# Nanobody substitutions at a helical surface of a YpoC-like protein

Target, a YpoC-like domain-containing protein from Bacillales: MNIDAITKEKIDEWFAEWALLEAQIHAAHQARNGKAKGLMEEAIRLFERLVNEAGEEVLPINGVERLTFIKTKPGQYACYRQIDELFKETKKRTARLRLQATKR

Starting nanobody (VHH): EVQLVESGGRLVRTGGSLRLSCAASGRTFNIINTGWFRQAPGKEREVVAAIYGEDDDTWHADFVKGRFTISRDNAKNTVYLQMNSLKPEDTAVYYCAARQLLGDGSIEFYWGQGTQVTVSS

The two are predicted to dock like this:
């Protein structure tokens, strides 16, 4: 699907779902309870679903390579930081692409 | 299917307190986390606090730390947001949202309808 077919409400739901999951991953790392890896695997699936539905144009610079690295050690704190950056950059790109689509 | 209904929003003065409630109804098994979001006029909806897991792990955004507290009553399927030391900047529609694990392993996301909180000078 491309960005023109996705409602703003659906996009907002994706990033709200990430907001809840990100808070949980943050808490897992702070507690050092070993739960971060499973939560990160869920975050990866959420990100992939987002890109599949919105289209690859929403991917940030080198997004495929960055996600591939994250998948190698998803329990690492550095990978949590990197996927958080991917979500933030993707949100900005999605908003820009939607604005461009509405001007057409 | 899950329905979330917020309540408790009203007009209060600066420095006042409110408790918001988010009651879940319907097929409410396996709700895995719940959060409070807010949306001020002209702004994006932003996460305020979240509660998750059987351990009652919680998270609060920095802009509400020390003032807001999320909590849960599992017997009533209700999540609360206790808001203290309210400021005009806290004026917003407050929404709860929840993630539910379904029997097929998929996760569904639900919003409530929102409740208005207005903090006057």
């Amino acid at each position: 699907m491309n960005i023109d077919a996705i409602t703003k409400e659906k996009i907002d739901e994706w990033f709200a779902e990430w907001a809840l999951l990100e808070a949980q991953i943050h808490a897992a790392h702070q507690a050092r309870n070993g739960k971060a890896k499973g939560l990160m695997e869920e975050a990866i699936r959420l990100f992939e679903r987002l890109v599949n539905e919105a289209g690859e144009e929403v991917l940030p610079i080198n997004g495929v390579e960055r996600l591939t690295f994250i998948k190698t050690k998803p329990g690492q704190y550095a990978c949590y930081r990197q996927i958080d950056e991917l979500f933030k950059e993707t949100k900005k790109r999605t908003a820009r692409l939607r604005l461009q689509a509405t001007k057409r | 299917e899950v329905q979330l209904v917020e309540s408790g929003g009203r007009l209060v003065r600066t420095g006042g307190s409110l408790r918001l409630s988010c009651a879940a109804s319907g097929r409410t098994f396996n709700i895995i986390n719940t959060g409070w979001f807010r949306q001020a006029p002209g702004k994006e909806r932003e996460v305020v606090a979240a509660i998750y897991g059987e351990d009652d792990d919680t998270w609060h955004a920095d802009f509400v730390k020390g003032r807001f507290t999320i909590s849960r009553d599992n017997a009533k399927n209700t999540v609360y947001l206790q808001m203290n030391s309210l400021k005009p900047e806290d004026t917003a529609v407050y929404y709860c949202a929840a993630r539910q694990l379904l029997g097929d392993g998929s996760i569904e996301f639900y919003w409530g309808q929102g409740t208005q909180v207005t903090v006057s000078s």

The site is mostly helical. It combines nonpolar target residues (A16, L20, L21, A23, A27, L39) with acidic E13, E17 and E42, polar Q24, and basic K10, K35 and R49. Numbering is sequential along each chain and follows no antibody scheme. Both chains have an N33, the target's lying in a loop.

All structures and binding outcomes here come from computation, not from experiment. Each mutant is built on and compared with the working design, the highest-ranked nanobody so far.

## 1. D55L+T58I+R99V

In the starting nanobody, D55 of CDR2 forms a salt bridge with target K35, while T58 makes no consistent contact. R99 of CDR3 lies against target E17 and L20 and pairs with the charges of E17 and E42.

The mutant is predicted to be strongly deleterious. No reliable binding pose emerges. Losing salt bridges from two loops at once may contribute, but the substitutions cannot be judged separately.

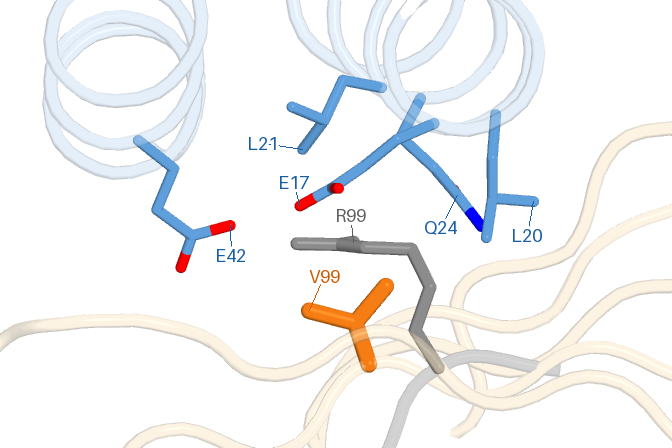
R99V is shown with the old side chain in gray, the new one in orange, and target E17, L20, L21, Q24 and E42 in blue. Only one of the repeated predictions is pictured each time, with dashes for its possible hydrogen bonds; the description keeps to bonds found in a majority of the models.

## 2. F109V

F109 in CDR3 covers target E13, A16, E17 and L20, which lie on successive helical turns. With valine here the nanobody ranks far lower, and its placement becomes uncertain. A short, branched side chain probably cannot span the surface that the ring covers.

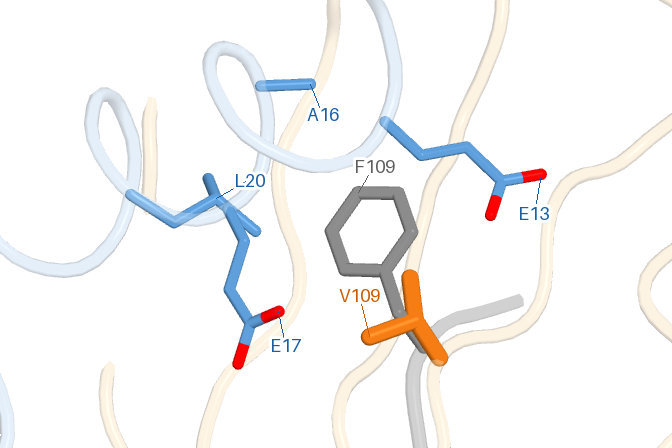
F109V is overlaid on the earlier design's pose beside target E13, A16, E17 and L20.

## 3. Y52L

Y52 in CDR2 rests against target A23 and Q24. Leucine is predicted to be neutral and is not carried forward. L52 keeps only the Q24 contact, while nanobody N33 gains a hydrogen bond to the backbone of target L20. The tyrosine ring therefore seems dispensable in this pose.

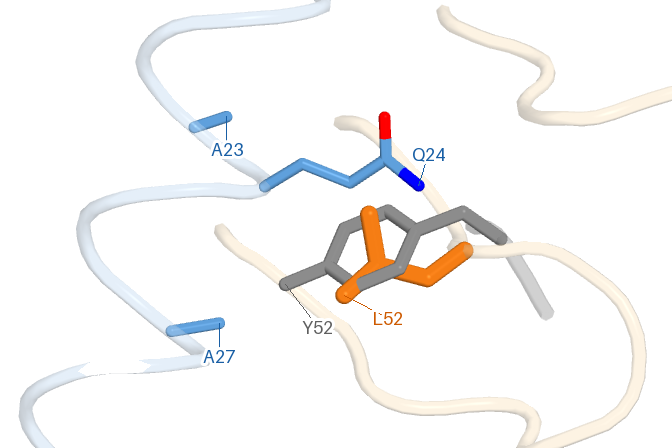
Y52L is shown with target A23, Q24 and A27.

## 4. N33Y

Nanobody N33, in CDR1, hydrogen-bonds to target Q24. The substitution is computed to be strongly unfavorable, and it yields no dependable model of the complex. Tyrosine may be too bulky for a position where a compact amide already reaches the helix.

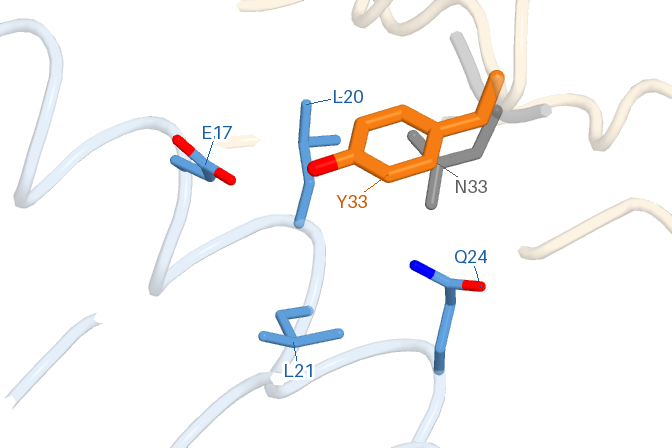
N33Y appears with target E17, L20, L21 and Q24.

## 5. Y52H

Histidine replaces the CDR2 tyrosine that contacts target A23 and Q24. The mutant ranks higher and becomes the working design.

H52 packs against Q24 alone, and the gains lie elsewhere: nanobody N33 bonds to the backbone of target L20, W59 meets target H26, and R99 reaches target L21. A smaller, polar ring may let its neighbors settle against the helix. Leucine gives the same backbone bond, so that bond alone is unlikely to explain the gain.

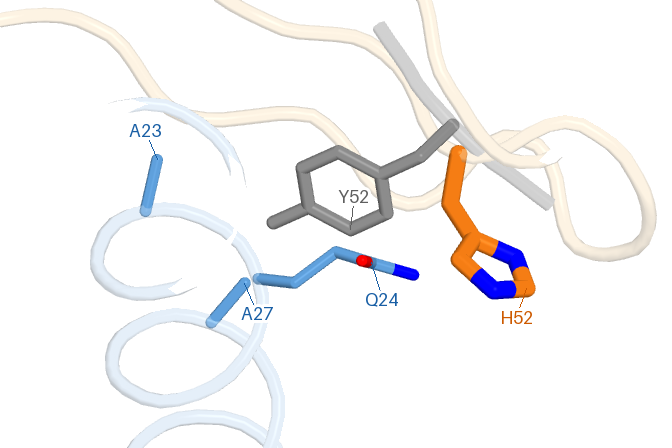
Y52H is drawn beside target A23, Q24 and A27.

## 6. D55L+D57V+G103S

In CDR2, D55 pairs with target K35 and D57 hydrogen-bonds to target N33. G103 in CDR3 has no regular partner.

The combination is computed to be unfavorable. L55 lies against K35, V57 only grazes target A27, and S103 finds no lasting contact. Modest nonpolar contact seems not to repay the lost polar bonds in this pose, although a change in loop flexibility at 103 could also matter.

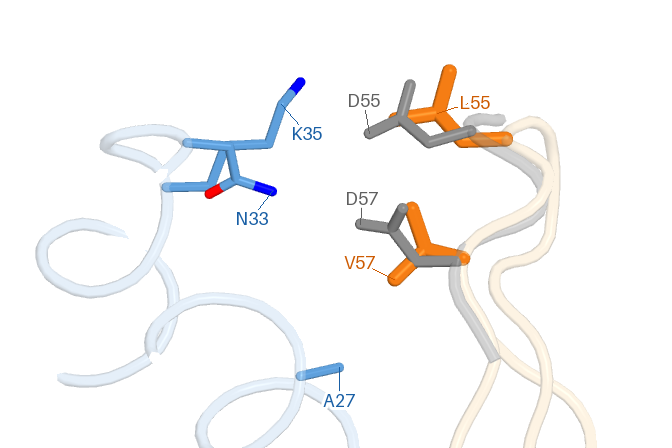
D57V and D55L are shown with target A27, N33 and K35.

## 7. D55E

This substitution lengthens the acidic CDR2 side chain that pairs with target K35. It is predicted to be deleterious. E55 retains the salt bridge, so the contacts do not explain the result. The longer side chain may cost more to hold in place.

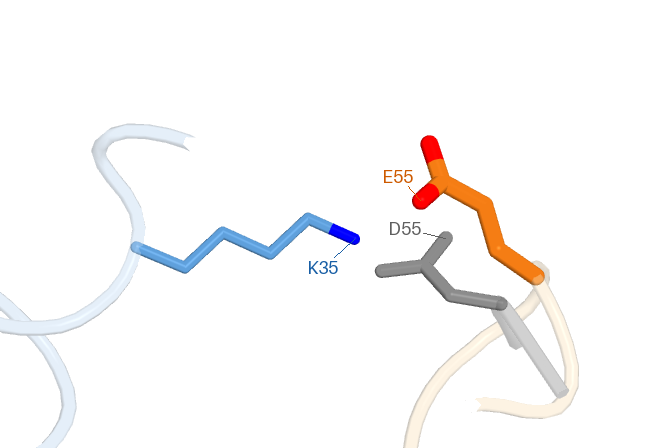
D55E is shown with target K35.

## 8. D55E+I107N+F109V

The change at the partner of target K35 is joined by two in CDR3, where I107 lies against target E42 and F109 covers target E13, A16, E17 and L20.

This mutant ranks lower. E55 keeps its salt bridge and N107 hydrogen-bonds to target E17, but V109 contacts only E17, and R99 loses its packing against target L20. Reduced coverage of the helix is a plausible cause, and both D55E and F109V also rank lower when made alone.

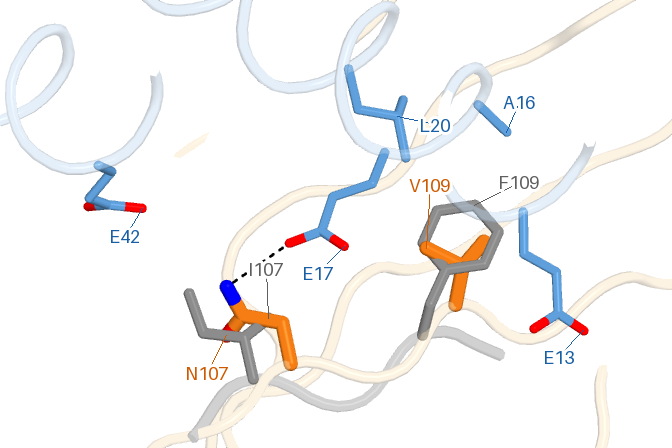
F109V and I107N appear with target E13, A16, E17, L20 and E42.

## 9. D57T+I107E+F109L

In the working design, D57 bonds to target N33, I107 contacts target E42, and F109 spans the target helix from E13 to L20.

The set is predicted to be deleterious. T57 rests on target A27 and nanobody E54 gains a salt bridge with target K35. However, E107 brings a negative charge close to E42, and L109 retains only target E17. Charge repulsion and the missing ring probably outweigh the new contacts.

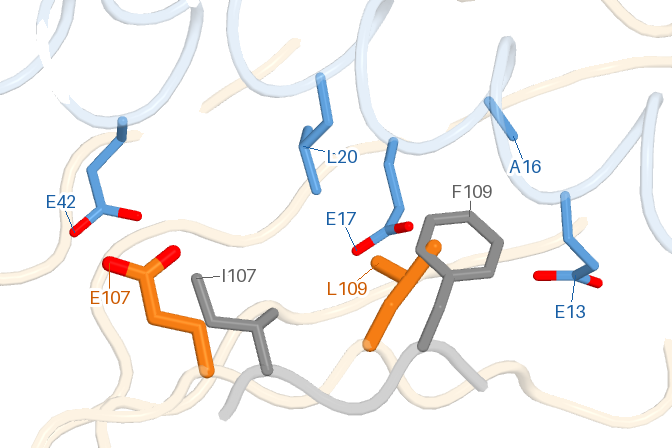
F109L and I107E are drawn with target E13, A16, E17, L20 and E42.

## 10. A97L

A97, at the base of CDR3, makes marginal contact with target L20. Leucine is computed to be strongly unfavorable, leaving no well-defined pose. Although it suits L20 chemically, there may be little room here for more than a methyl group.

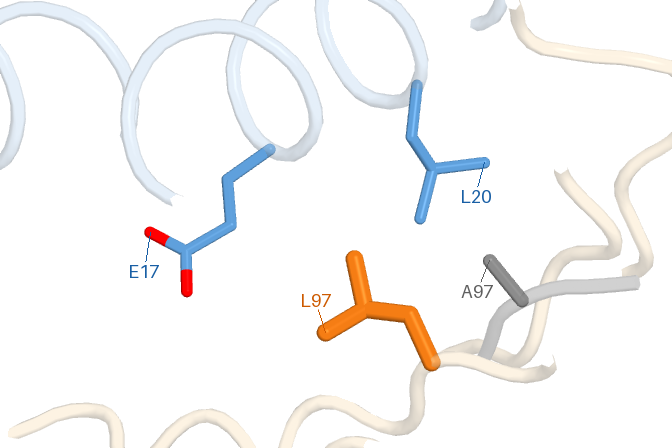
A97L is shown with target E17 and L20.

## 11. N33Y+D55N+I107F

All three CDRs change. Beforehand, nanobody N33 bonds to the backbone of target L20, D55 pairs with target K35, and I107 contacts target E42.

The mutant ranks far lower. Y33 lies against target Q24 and L39, N55 only brushes K35, and F107 stays on E42. Nanobody F37, H52 and W59 lose their contacts with target A19, Q24 and H26, respectively. A bulky Y33 may push these residues off the helix, consistent with mutant 4, though the other substitutions could contribute.

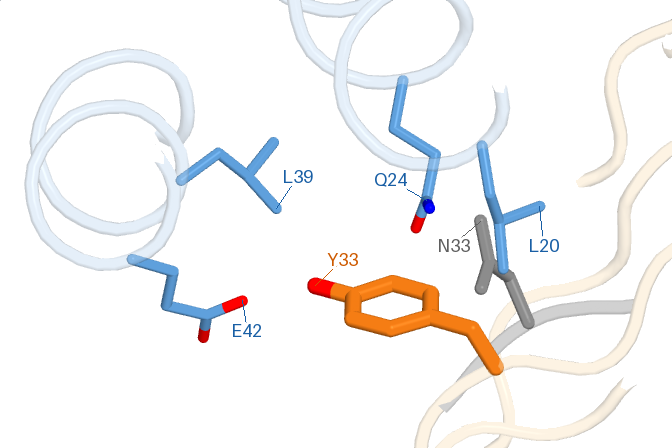
N33Y is drawn with target L20, Q24, L39 and E42.

## 12. A50R+D57K+I107M

A50 in CDR2 lightly touches target L20 and A23. D57 bonds to target N33, and I107 sits against target E42.

Together the substitutions are predicted to be strongly deleterious. The complex cannot be modelled with confidence, so any cause is tentative. One candidate is the long, charged arginine placed opposite a nonpolar patch.

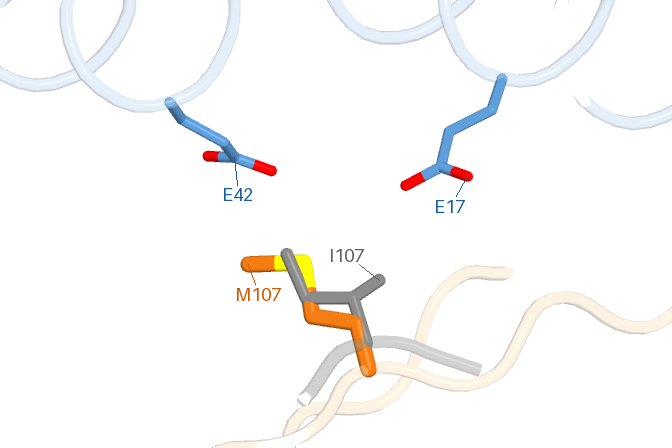
I107M is overlaid on the earlier design's pose with target E17 and E42.

## 13. D57V+R99V+L101R

R99 lies along target E17, L20 and L21, forms salt bridges with target E17 and E42, and hydrogen-bonds to target Q24. D57 bonds to target N33, while L101 in CDR3 has no stable contact.

The combination is predicted to be neutral and is not adopted. Each new side chain touches the target only lightly: V57 at Q24, A27 and N33, V99 at E17 and L20, and R101 at E42. D55 adds packing against target K35, while I107 and F109 lose theirs against target E42 and L20, respectively. R99 thus appears replaceable despite its many contacts, perhaps because R101 keeps a positive charge near the acidic patch.

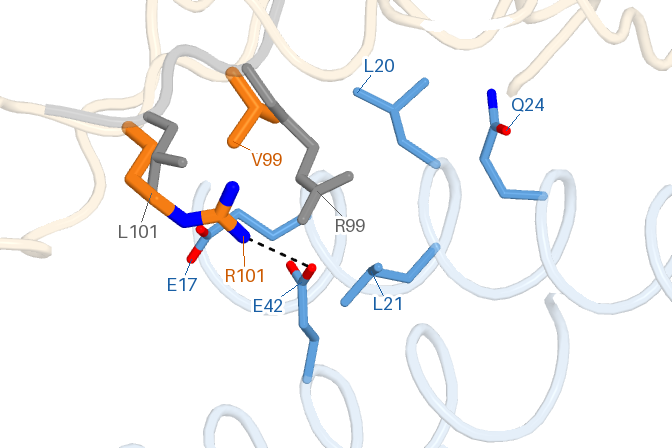
R99V and L101R appear with target E17, L20, L21, Q24 and E42.

## 14. I107L

I107, the CDR3 residue against target E42, is exchanged for its isomer. The change is computed to be strongly unfavorable. L107 leaves E42 and only skims target E17 and R49. Since size and hydrophobicity hardly change, branching probably matters, through either packing or the shape of the loop.

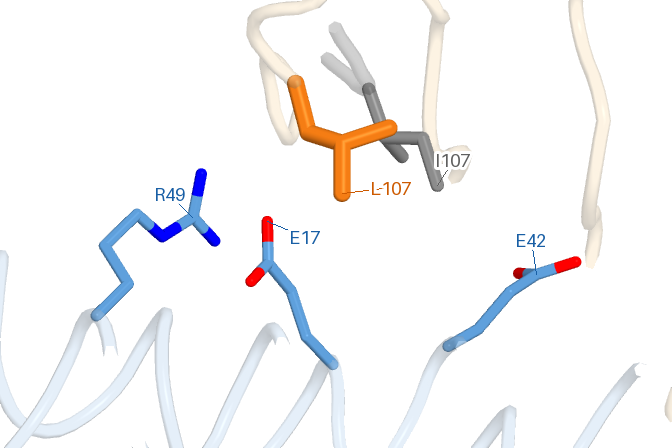
I107L is shown with target E17, E42 and R49.

## 15. H52N+W59Q+R99A

In CDR2, H52 contacts target Q24 and W59 covers target A23 and H26. R99 engages target E17, L20, L21, Q24 and E42.

This mutant ranks far below the working design, and no convincing pose is found. Removing two rings and a long side chain together probably strips away too much contact surface, though the share of each is unknown.

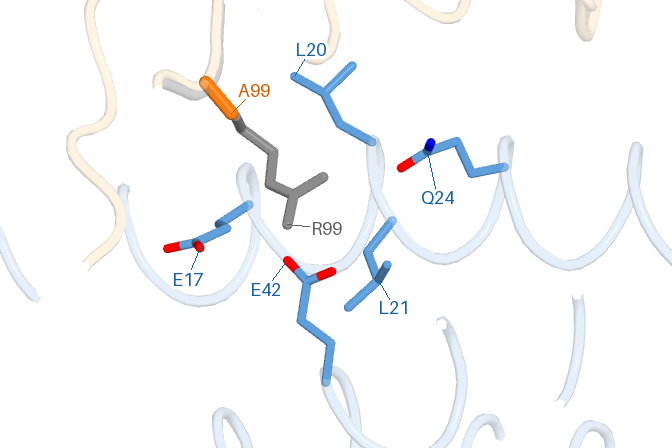
R99A is overlaid on the earlier design's pose with target E17, L20, L21, Q24 and E42.

## 16. H52Y+D57V+R99N

H52, which contacts target Q24, reverts to tyrosine. Also replaced are D57, the partner of target N33, and R99, whose contacts include salt bridges with target E17 and E42.

The mutant is predicted to be beneficial and becomes the working design. The pose shifts, so that Y52 lies against target Q24, A28, K35 and L39 and hydrogen-bonds to target N33 and the A28 backbone. V57 rests on target A27, and N99 bonds to target Q24 and E42.

In CDR3, L101 now meets target E42, the G105 backbone bonds to target R45, and F109 trades target A16 for L21. Nanobody N33 loses its bond to the target L20 backbone. The gain likely reflects this broad rearrangement, with a short amide serving some of arginine's polar partners, and cannot be assigned to one substitution.

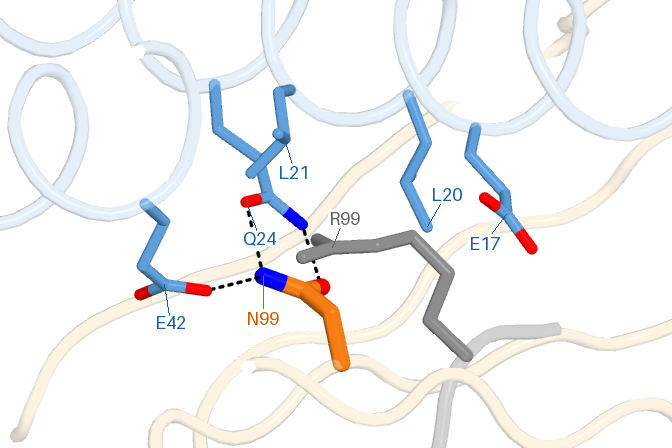
R99N is drawn with target E17, L20, L21, Q24 and E42.

## 17. Y52H+D55L+Q100A

Y52 now engages target Q24, A28, N33, K35 and L39. D55 pairs with target K35, and Q100 in CDR3 just reaches target E42.

The set is computed to be favorable and is carried forward. The pose shifts again. H52 bonds through its backbone to Q24, contacts L39 and hydrogen-bonds to E42. L55 also packs against L39, while A100 has no persistent contact. Nanobody N33 gains hydrogen bonds to target Q24 and E42, and A50 meets Q24. Nanobody E44, V47 and W59 lose their contacts with target K91, A19 and H26, respectively.

D55L also occurs in the lower-ranked mutants 1 and 6, so its effect probably depends on context. Here it finds a nonpolar partner in L39, though its own contribution is not isolated.

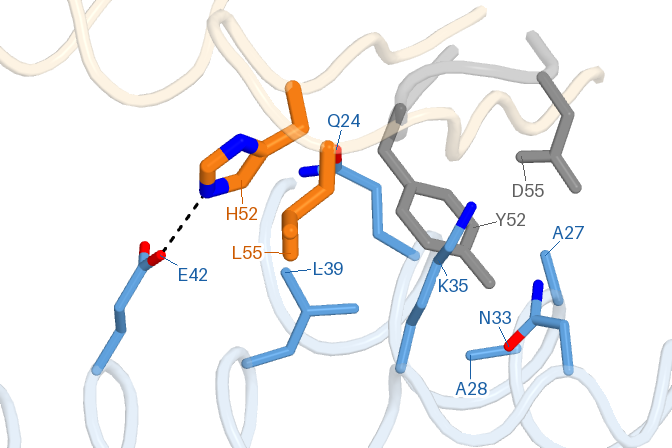
Y52H and D55L are shown with target Q24, A27, A28, N33, K35, L39 and E42.

## The resulting design and the target's preferences

Mutant 17 is the best design overall. It differs from the start by Y52H+D55L+D57V+R99N+Q100A, ranks far higher, and has a confidently predicted interface.

Final nanobody: EVQLVESGGRLVRTGGSLRLSCAASGRTFNIINTGWFRQAPGKEREVVAAIHGELDVTWHADFVKGRFTISRDNAKNTVYLQMNSLKPEDTAVYYCAANALLGDGSIEFYWGQGTQVTVSS

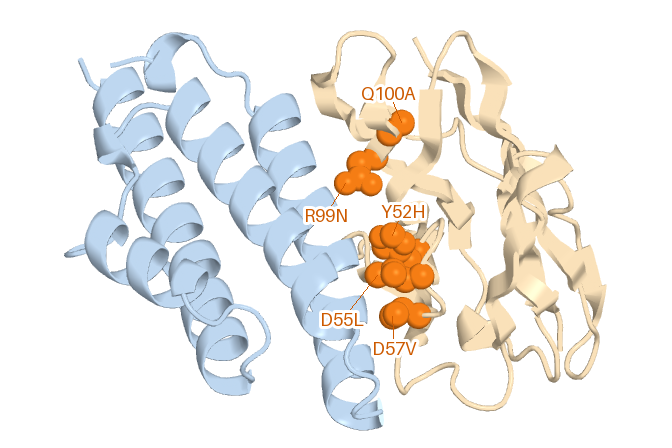
The final complex is shown with the target in pale blue, the nanobody in pale orange, and side chains that differ from the start as orange spheres.

The predictions favor aromatic cover over the target helix from E13 to L20. Nanobody F109 supplies it, supported by framework F37 and W111, while W59 covers target A23 and A27 further along. They also favor compact hydrogen-bonding residues opposite the polar surface, with nanobody N33 and H52 facing target Q24 and E42, and N99 facing target E17. In the final pose, nonpolar L55 and V57 meet target L39, although both are favored only as parts of combinations. I107 lies against target R49, E108 pairs with target K10, and the D56 backbone bonds to target K35.

The predictions disfavor bulky side chains at nanobody positions 33 and 97, a smaller aliphatic residue at 109, leucine at 107 and glutamate at 55. Arginine at 50 and an acidic side chain beside target E42 are also suspect, though seen only in combined mutants. The starting salt bridges appear dispensable when packing and hydrogen bonds take their place.